Editing a minibinder against a DUF4222 domain-containing protein

The target is a DUF4222 domain-containing protein from Gammaproteobacteria: MKTRKDVFIEGDILASRHPGEANQPFCIHRVRFSNGKYAIIRAATGRCFIPGEMIQRQGNEWFYNHVKIRLLGFEYLDEKESARQFIECF

The starting design is a helical minibinder of 94 residues: SLLRRFIRQGFKNPREFLRIVKKYVKNPRSSESSASSAYWFLAFYSSGDASLFKEVLELLKKYPGKFKLSEENIEYFEEMLEDLEREERERRRQ

Folding the sequences together gives this model.
Amino acid sequence: MKTRKDVFIEGDILASRHPGEANQPFCIHRVRFSNGKYAIIRAATGRCFIPGEMIQRQGNEWFYNHVKIRLLGFEYLDEKESARQFIECF
Amino acid sequence: SLLRRFIRQGFKNPREFLRIVKKYVKNPRSSESSASSAYWFLAFYSSGDASLFKEVLELLKKYPGKFKLSEENIEYFEEMLEDLEREERERRRQ
């Protein structure tokens, strides 16, 4: 029996930026997950998250407040790199 | 500069923007940073168009050294494409 990656994880939104600029159609978020990983996630500006909110991942499905959501993408990083990339990426 | 031009073109004509990015990444001297940056706007522009999204996904897979995307993201996008195709098929039945 070998590892499965369908474990449910919960992410705490630590920071978010770029709500409201007309010519950038996504928000960028730094997330800390319950499994100790960090991530940068991007979501369309109609679904920006704020610090203190929680999101969940199960398999290839993402959730906010029990509703399935779509992300534009995600990148798992360690703690230090996620902080650096949050500042530097667009 | 180049990225700003990509952004402006994408709002005007997403398929022309895709064509420009395709031409850019074929150049072996093209910037990995610029290619990765262009991808996020391609992802946005294609999020509601399964045909366009499929072309974007094929481009990502063809040039993995230019786009810094994990296999995990690619798998996620493949499932999203299936969802988009299903939604468009259902929409056309009405």
């Amino acid at each position: 029996m070998k590892t499965r990656k369908d474990v449910f994880i919960e992410g705490d939104i630590l920071a978010s930026r770029h709500p409201g600029e007309a010519n950038q159609p996504f928000c960028i978020h730094r997330v800390r997950f319950s499994n100790g990983k960090y991530a940068i996630i991007r979501a369309a500006t109609g679904r920006c998250f704020i610090p203190g909110e929680m999101i969940q991942r199960q398999g290839n499905e993402w959730f906010y407040n029990h509703v399935k959501i779509r992300l534009l993408g995600f990148e798992y990083l360690d703690e230090k790199e996620s902080a650096r990339q949050f500042i530097e990426c667009f | 500069s180049l990225l700003r031009r990509f952004i402006r073109q994408g709002f005007k004509n997403p398929r022309e923007f895709l064509r420009i990015v395709k031409k850019y990444v074929k150049n072996p001297r093209s910037s990995e940073s610029s290619a990765s940056s262009a991808y996020w706007f391609l992802a946005f522009y294609s999020s509601g168009d399964a045909s366009l999204f499929k072309e974007v996904l094929e481009l990502l897979k063809k040039y993995p050294g230019k786009f810094k995307l994990s296999e995990e993201n690619i798998e996620y996008f493949e499932e999203m494409l299936e969802d988009l195709e299903r939604e468009e098929r259902e929409r056309r039945r009405q």

The site spans several target strands and loops. Binder helix 3 lays Trp40, Phe41 and Phe44 on a mostly nonpolar patch that includes target Pro25, Phe26, Leu72 and Phe90. Binder helix 5 follows the target stretch from Lys68 to Tyr76. Its Asn73 and Tyr76 hydrogen-bond to target backbone, while its Glu72, Asp83 and Glu87 pair with target Arg57, Lys68 and Arg70, respectively.

All structures and binding effects here are computed rather than measured, and may be mistaken. Each variant is made from the best design so far, called the reference, and compared with it.

All told, the F44L and N73M variant is predicted to bind far more weakly than the starting design. Binder Phe44 rests on target Pro25 and Ala44, and binder Asn73 hydrogen-bonds to the backbone of target Phe74. Methionine lacks the amide for that bond, a plausible cost, but the variant cannot be placed reliably enough to read its contacts.

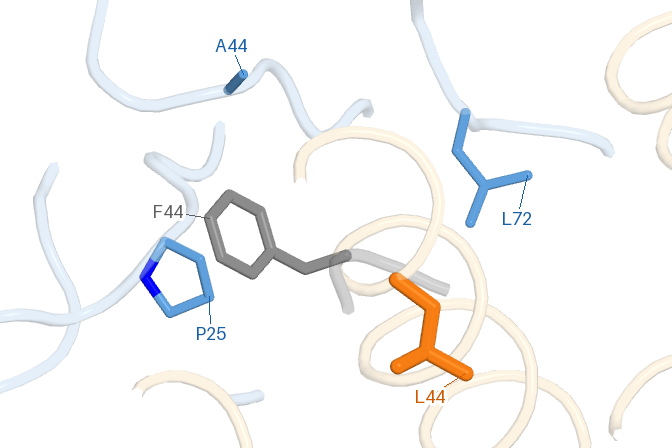
F44L beside target Pro25, Ala44 and Leu72, with the old side chain gray, the new one orange and target residues blue. Here and below, any dashes link polar atoms that lie close in one sampled model; the description keeps to bonds found in a majority of the models.

The D83N and E87A variant, set against the reference, is a much weaker binder in the prediction. Both edits remove a negative charge, giving up the salt bridges to target Lys68 and Arg70. No dependable binding arrangement emerges, which suggests that charge pairing helps locate this end of helix 5.

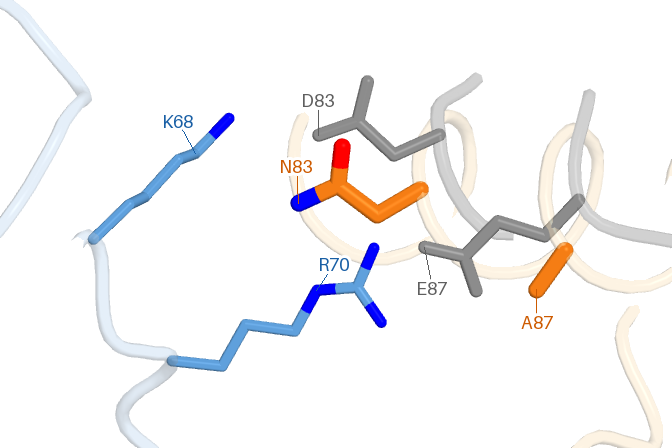
D83N and E87A, laid onto the reference pose, beside target Lys68 and Arg70.

With A43L and N73I, predicted binding deteriorates sharply. Binder Ala43 only grazes target Leu72, and where the larger leucine would sit is uncertain, as is the whole complex. Isoleucine, like methionine, cannot supply the side-chain hydrogen bond to target Phe74, so loss of binder Asn73 is a shared suspect.

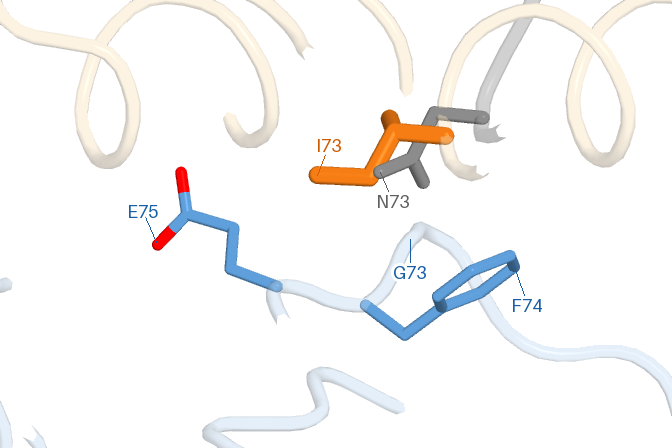
N73I, laid onto the reference pose, near target Gly73, Phe74 and Glu75.

The F41L and E79H variant's modelled binding outperforms that of the reference. Binder Glu79 hydrogen-bonds to target Asn60, whereas histidine lies against both Asn60 and Glu61 and bonds to the latter. Removing an acid near a target acid may also help. Binder Leu41 merely brushes target Pro25, giving up the phenylalanine's packing on Pro25, Phe26 and Phe90. Binder Tyr39 also loses its bond to the target Leu72 backbone. The histidine looks the likelier benefit, though neither edit is tested alone. Both carry forward into the new reference.

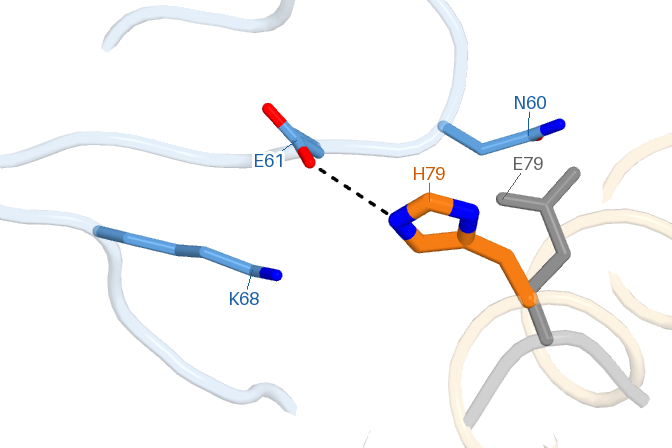
E79H with target Asn60, Glu61 and Lys68.

The affinity predicted for Y45W and Y76F trails that of the reference by a wide margin. Binder Trp45 makes fuller contact with target Pro25 than the tyrosine does, but binder Phe76 lacks the hydroxyl that bonds to the target Leu71 backbone. The ring leaves target Trp62, the binder shifts, and its Trp40 comes off target Phe26 and Phe90. The hydroxyl may help hold the interface in register.

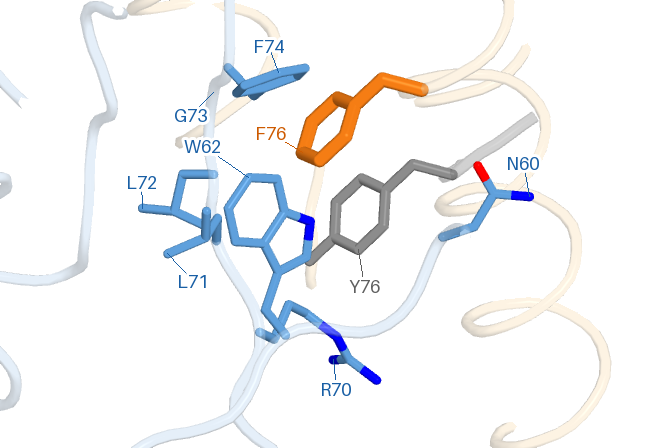
Y76F among target Trp62, Leu71, Leu72, Gly73 and Phe74.

Carrying E72V and H79Q, the binder is expected to underperform the reference badly. Valine still touches target Phe74 but loses the glutamate's salt bridge to Arg57 and its contact with target Tyr76. Glutamine finds no lasting partner where histidine engages target Asn60 and Glu61. The binder shifts, plausibly because two polar anchors go at once.

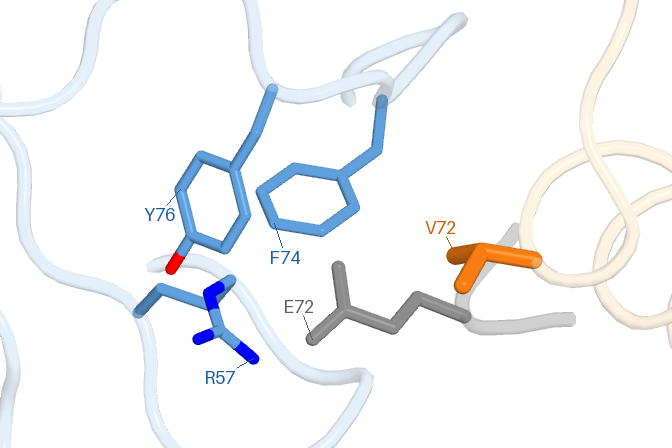
E72V beside target Arg57, Phe74 and Tyr76.

Overall, the A43V and F44L variant is predicted to bind more strongly. Valine packs against target Leu72, which alanine scarcely reaches. Binder Leu44 gives up target Ala44 but keeps Pro25 and Leu72, and binder Leu41 now settles on target Phe26. Enlarging one side chain while trimming its neighbour may seat helix 3 better. Since F44L is acceptable here, suspicion over the first variant falls further on N73M. Both A43V and F44L join the reference.

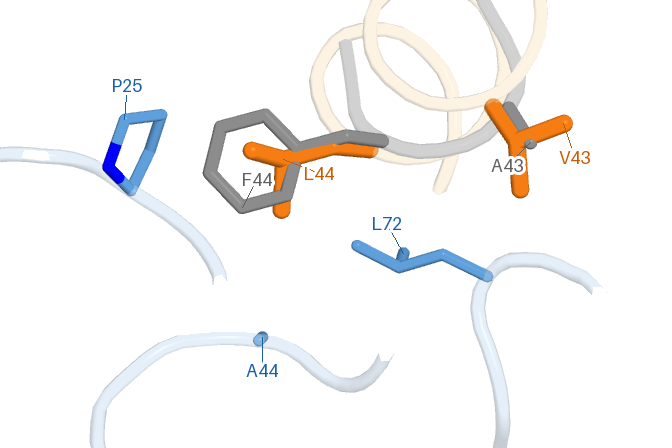
A43V and F44L against target Pro25, Ala44 and Leu72.

Set against this reference, the D83S and E87W variant is a far weaker predicted binder. Neither the short serine nor the bulky tryptophan can replace the salt bridges to target Lys68 and Arg70. Once more, removing both acids leaves the binder without a convincing placement.

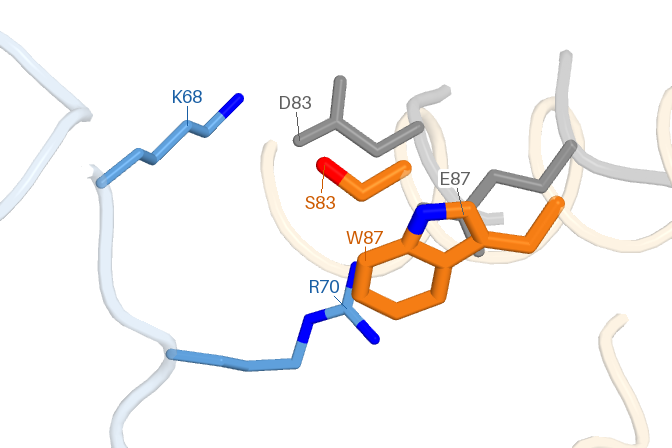
D83S and E87W, laid onto the reference pose, near target Lys68 and Arg70.

With V43T and F77Q, computed binding deteriorates. Binder Val43 and Phe77 both pack against target Leu72, and both replacements hydrogen-bond to its backbone instead. Polar groups must shed water to make such bonds, and here the bonds apparently do not repay that cost and the lost nonpolar contact.

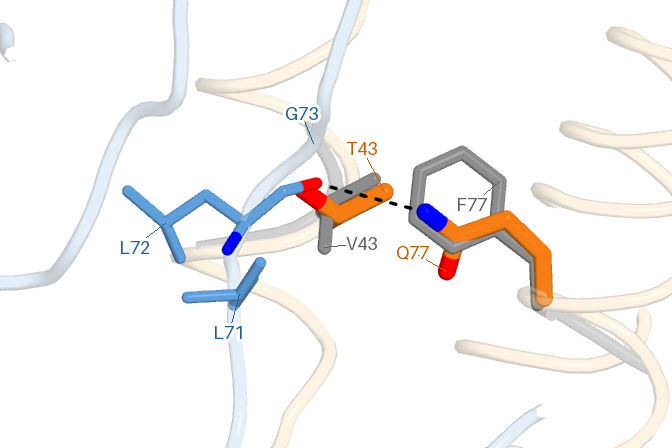
V43T and F77Q beside target Leu71, Leu72 and Gly73.

The W40F and Y76M variant's predicted binding falls far below that of the reference. Binder Trp40 spans target Phe26, Arg42, Leu72 and Phe90, while binder Tyr76 lies among target Asn60, Trp62, Leu71 and Phe74. Phenylalanine offers less surface, and methionine has neither the ring nor the hydroxyl that bonds to Leu71. Either loss could matter, and there is no trustworthy complex to inspect.

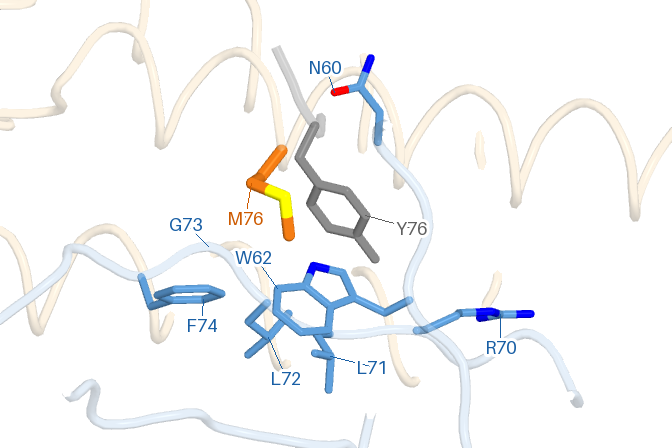
Y76M with target Asn60, Trp62, Leu71 and Phe74.

The affinity computed for L3D and L44A lags far behind that of the reference. Binder Asp3 still meets target Phe90, though it puts a charge where leucine offers a nonpolar surface. Alanine loses the hold of binder Leu44 on target Pro25 and Leu72. The binder moves, parting its Trp40 from target Phe90 and breaking its His79 bond to target Glu61, so the damage seems to spread across the interface.

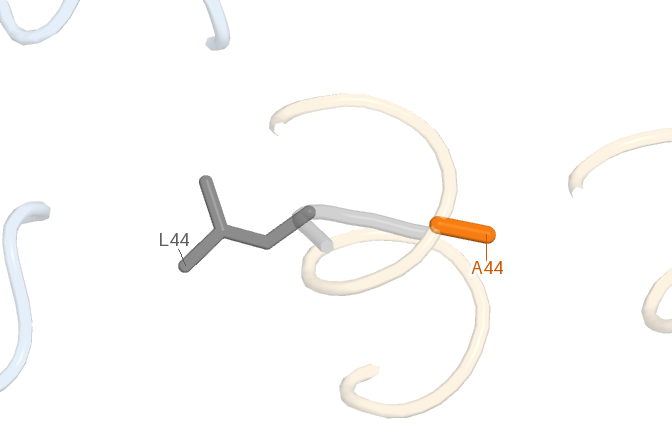
L44A, with the old binder laid onto the new pose and no target residue near enough to draw.

With F77L and M80Y, the binder is predicted to underperform the reference. Leucine hardly reaches target Leu72, which the phenylalanine packs against, while tyrosine rests on target Arg70 as methionine does. Binder Asp83 gains a salt bridge to that arginine, but binder Leu41 leaves target Phe26. The lost packing seems to outweigh the added charge pair.

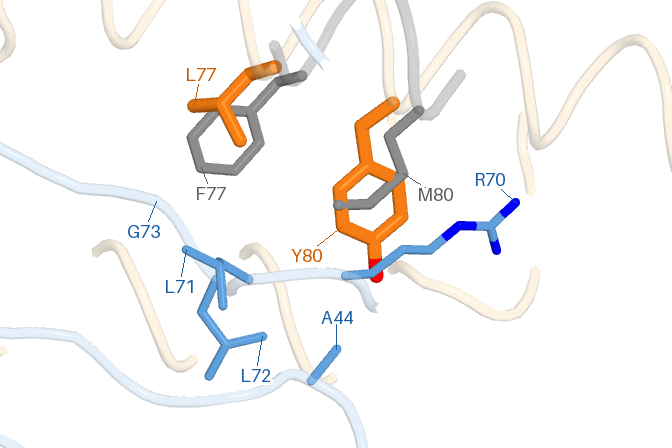
F77L and M80Y near target Arg70, Leu71 and Leu72.

Taken together, E72F and H79S give much weaker predicted binding. Phenylalanine might seem suited to target Phe74 and Tyr76, but it cannot form the glutamate's salt bridge with target Arg57. Serine is probably too short to reproduce the histidine's contacts with target Asn60 and Glu61. These are chemical inferences, since the variant's position is unresolved.

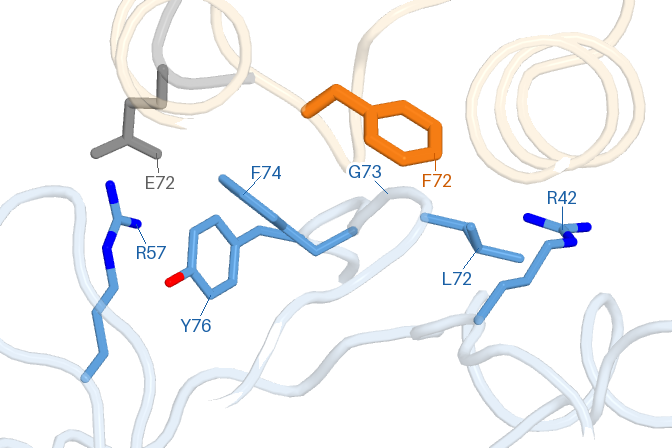
E72F, laid onto the reference pose, near target Arg57, Phe74 and Tyr76.

The L3I and E72P variant, compared with the reference, is modelled as a far weaker binder. Isoleucine keeps the leucine's contact with target Phe90, although binder Trp40 loses its own. Proline gives up target Arg57 and Tyr76, only skims Phe74, and may disturb helix 5. As with valine and phenylalanine, losing binder Glu72 accompanies a large drop, though always alongside another edit.

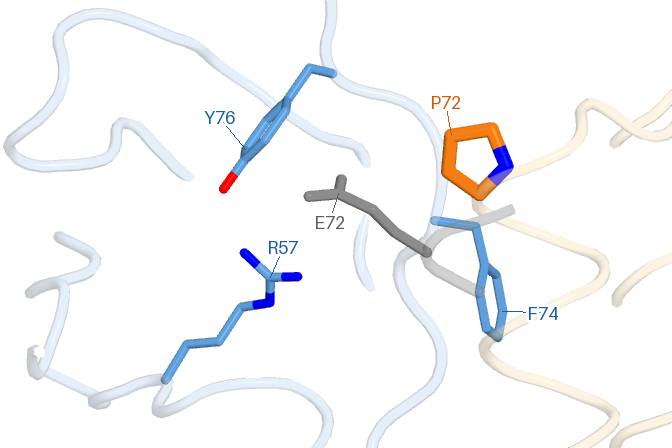
E72P with target Arg57, Phe74 and Tyr76.

With I7M and L84V, predicted binding stays essentially unchanged. Binder Ile7 packs against target Pro25, whereas methionine lightly touches target Phe90. At binder position 84, leucine and valine alike just graze target Arg70. Both positions look peripheral, and neither edit is kept.

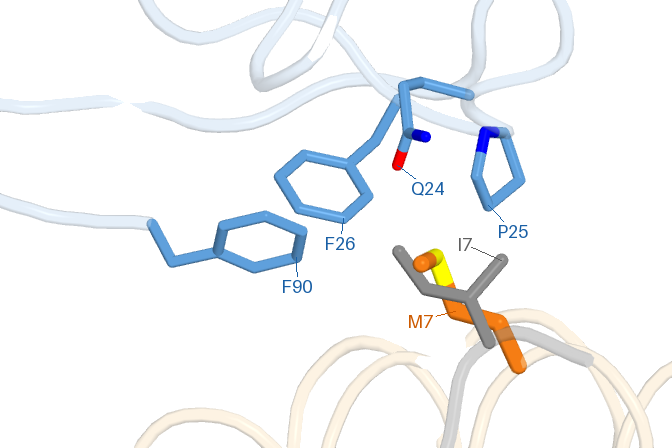
I7M near target Gln24, Pro25, Phe26 and Phe90.

The L44E and F77Q variant's computed binding falls far short of the reference. Glutamate keeps the leucine's contacts with target Pro25 and Leu72, but presses a charge onto nonpolar surface. Glutamine again trades packing on target Leu72 for a backbone bond, and binder His79 loses its bond to target Glu61. The drop exceeds that for V43T with F77Q, suggesting that the charge is especially costly.

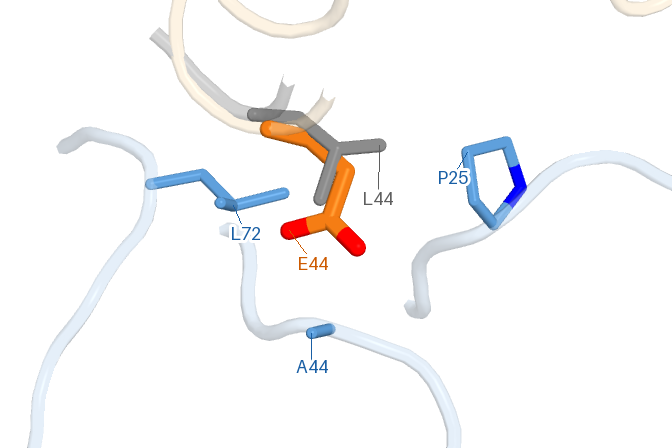
L44E against target Pro25, Ala44 and Leu72.

The affinity expected from L44F and L84P trails that of the reference. Phenylalanine adds target Phe26 and Ala44 to the leucine's contacts, while proline loses a slight touch on target Arg70. Nearby, binder His79 lets go of target Glu61 and binder Met80 leaves target Arg70. Proline lacks the backbone NH that a helix uses, so distortion of helix 5 is a reasonable reading, though the phenylalanine may contribute.

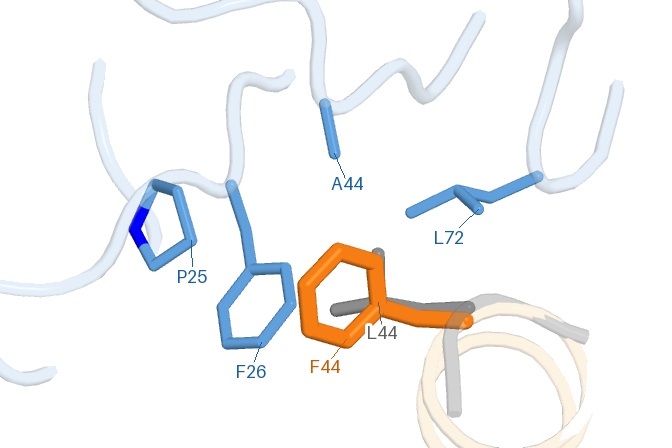
L44F among target Pro25, Phe26, Ala44 and Leu72.

Given Y39N and E87D, the binder is predicted to perform far worse than the reference. Binder Tyr39 makes only glancing contact with target Arg42 and Leu72 through Phe74, so its contacts explain little. Aspartate keeps the charge of binder Glu87 but may be too short to pair well with target Arg70. With no reliable model of this complex, the cause stays open.

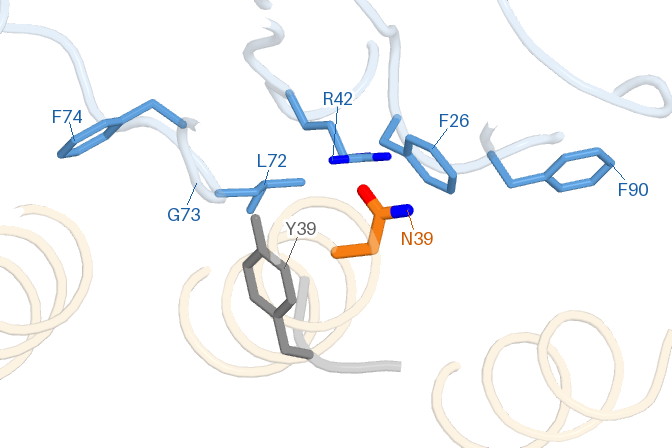
Y39N, laid onto the reference pose, near target Arg42, Leu72, Gly73 and Phe74.

The best design overall carries F41L, A43V, F44L and E79H. It has a confidently modelled interface and is predicted to bind far better than the start.

Its sequence is: SLLRRFIRQGFKNPREFLRIVKKYVKNPRSSESSASSAYWLLVLYSSGDASLFKEVLELLKKYPGKFKLSEENIEYFEHMLEDLEREERERRRQ

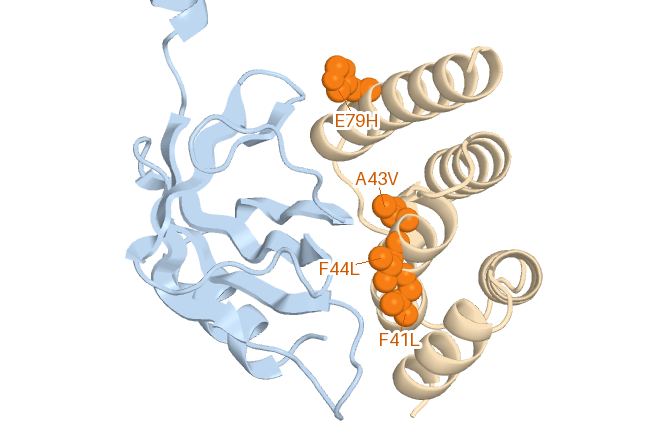
The final complex, with the target pale blue, the binder pale orange and side chains that differ from the start shown as orange spheres.

The predictions favor a binder that covers the target's nonpolar patch with well-fitted hydrophobic side chains. That means a broad tryptophan at binder position 40, medium aliphatic residues at 41, 43 and 44 against target Pro25, Phe26 and Leu72, and phenylalanine at binder position 77 on that same leucine. Along helix 5 they favor specific polar partners: binder Asn73 and Tyr76 for the backbone of target Phe74 and Leu71, binder His79 for target Asn60 and Glu61, and binder Glu72, Asp83 and Glu87 for target Arg57, Lys68 and Arg70.

Because the edits come in pairs, each position's share is an inference. Still, the predictions argue against removing those acids or backbone-bonding groups, shrinking or charging binder Leu44, exchanging the packing around target Leu72 for hydrogen bonds, and putting proline into helix 5.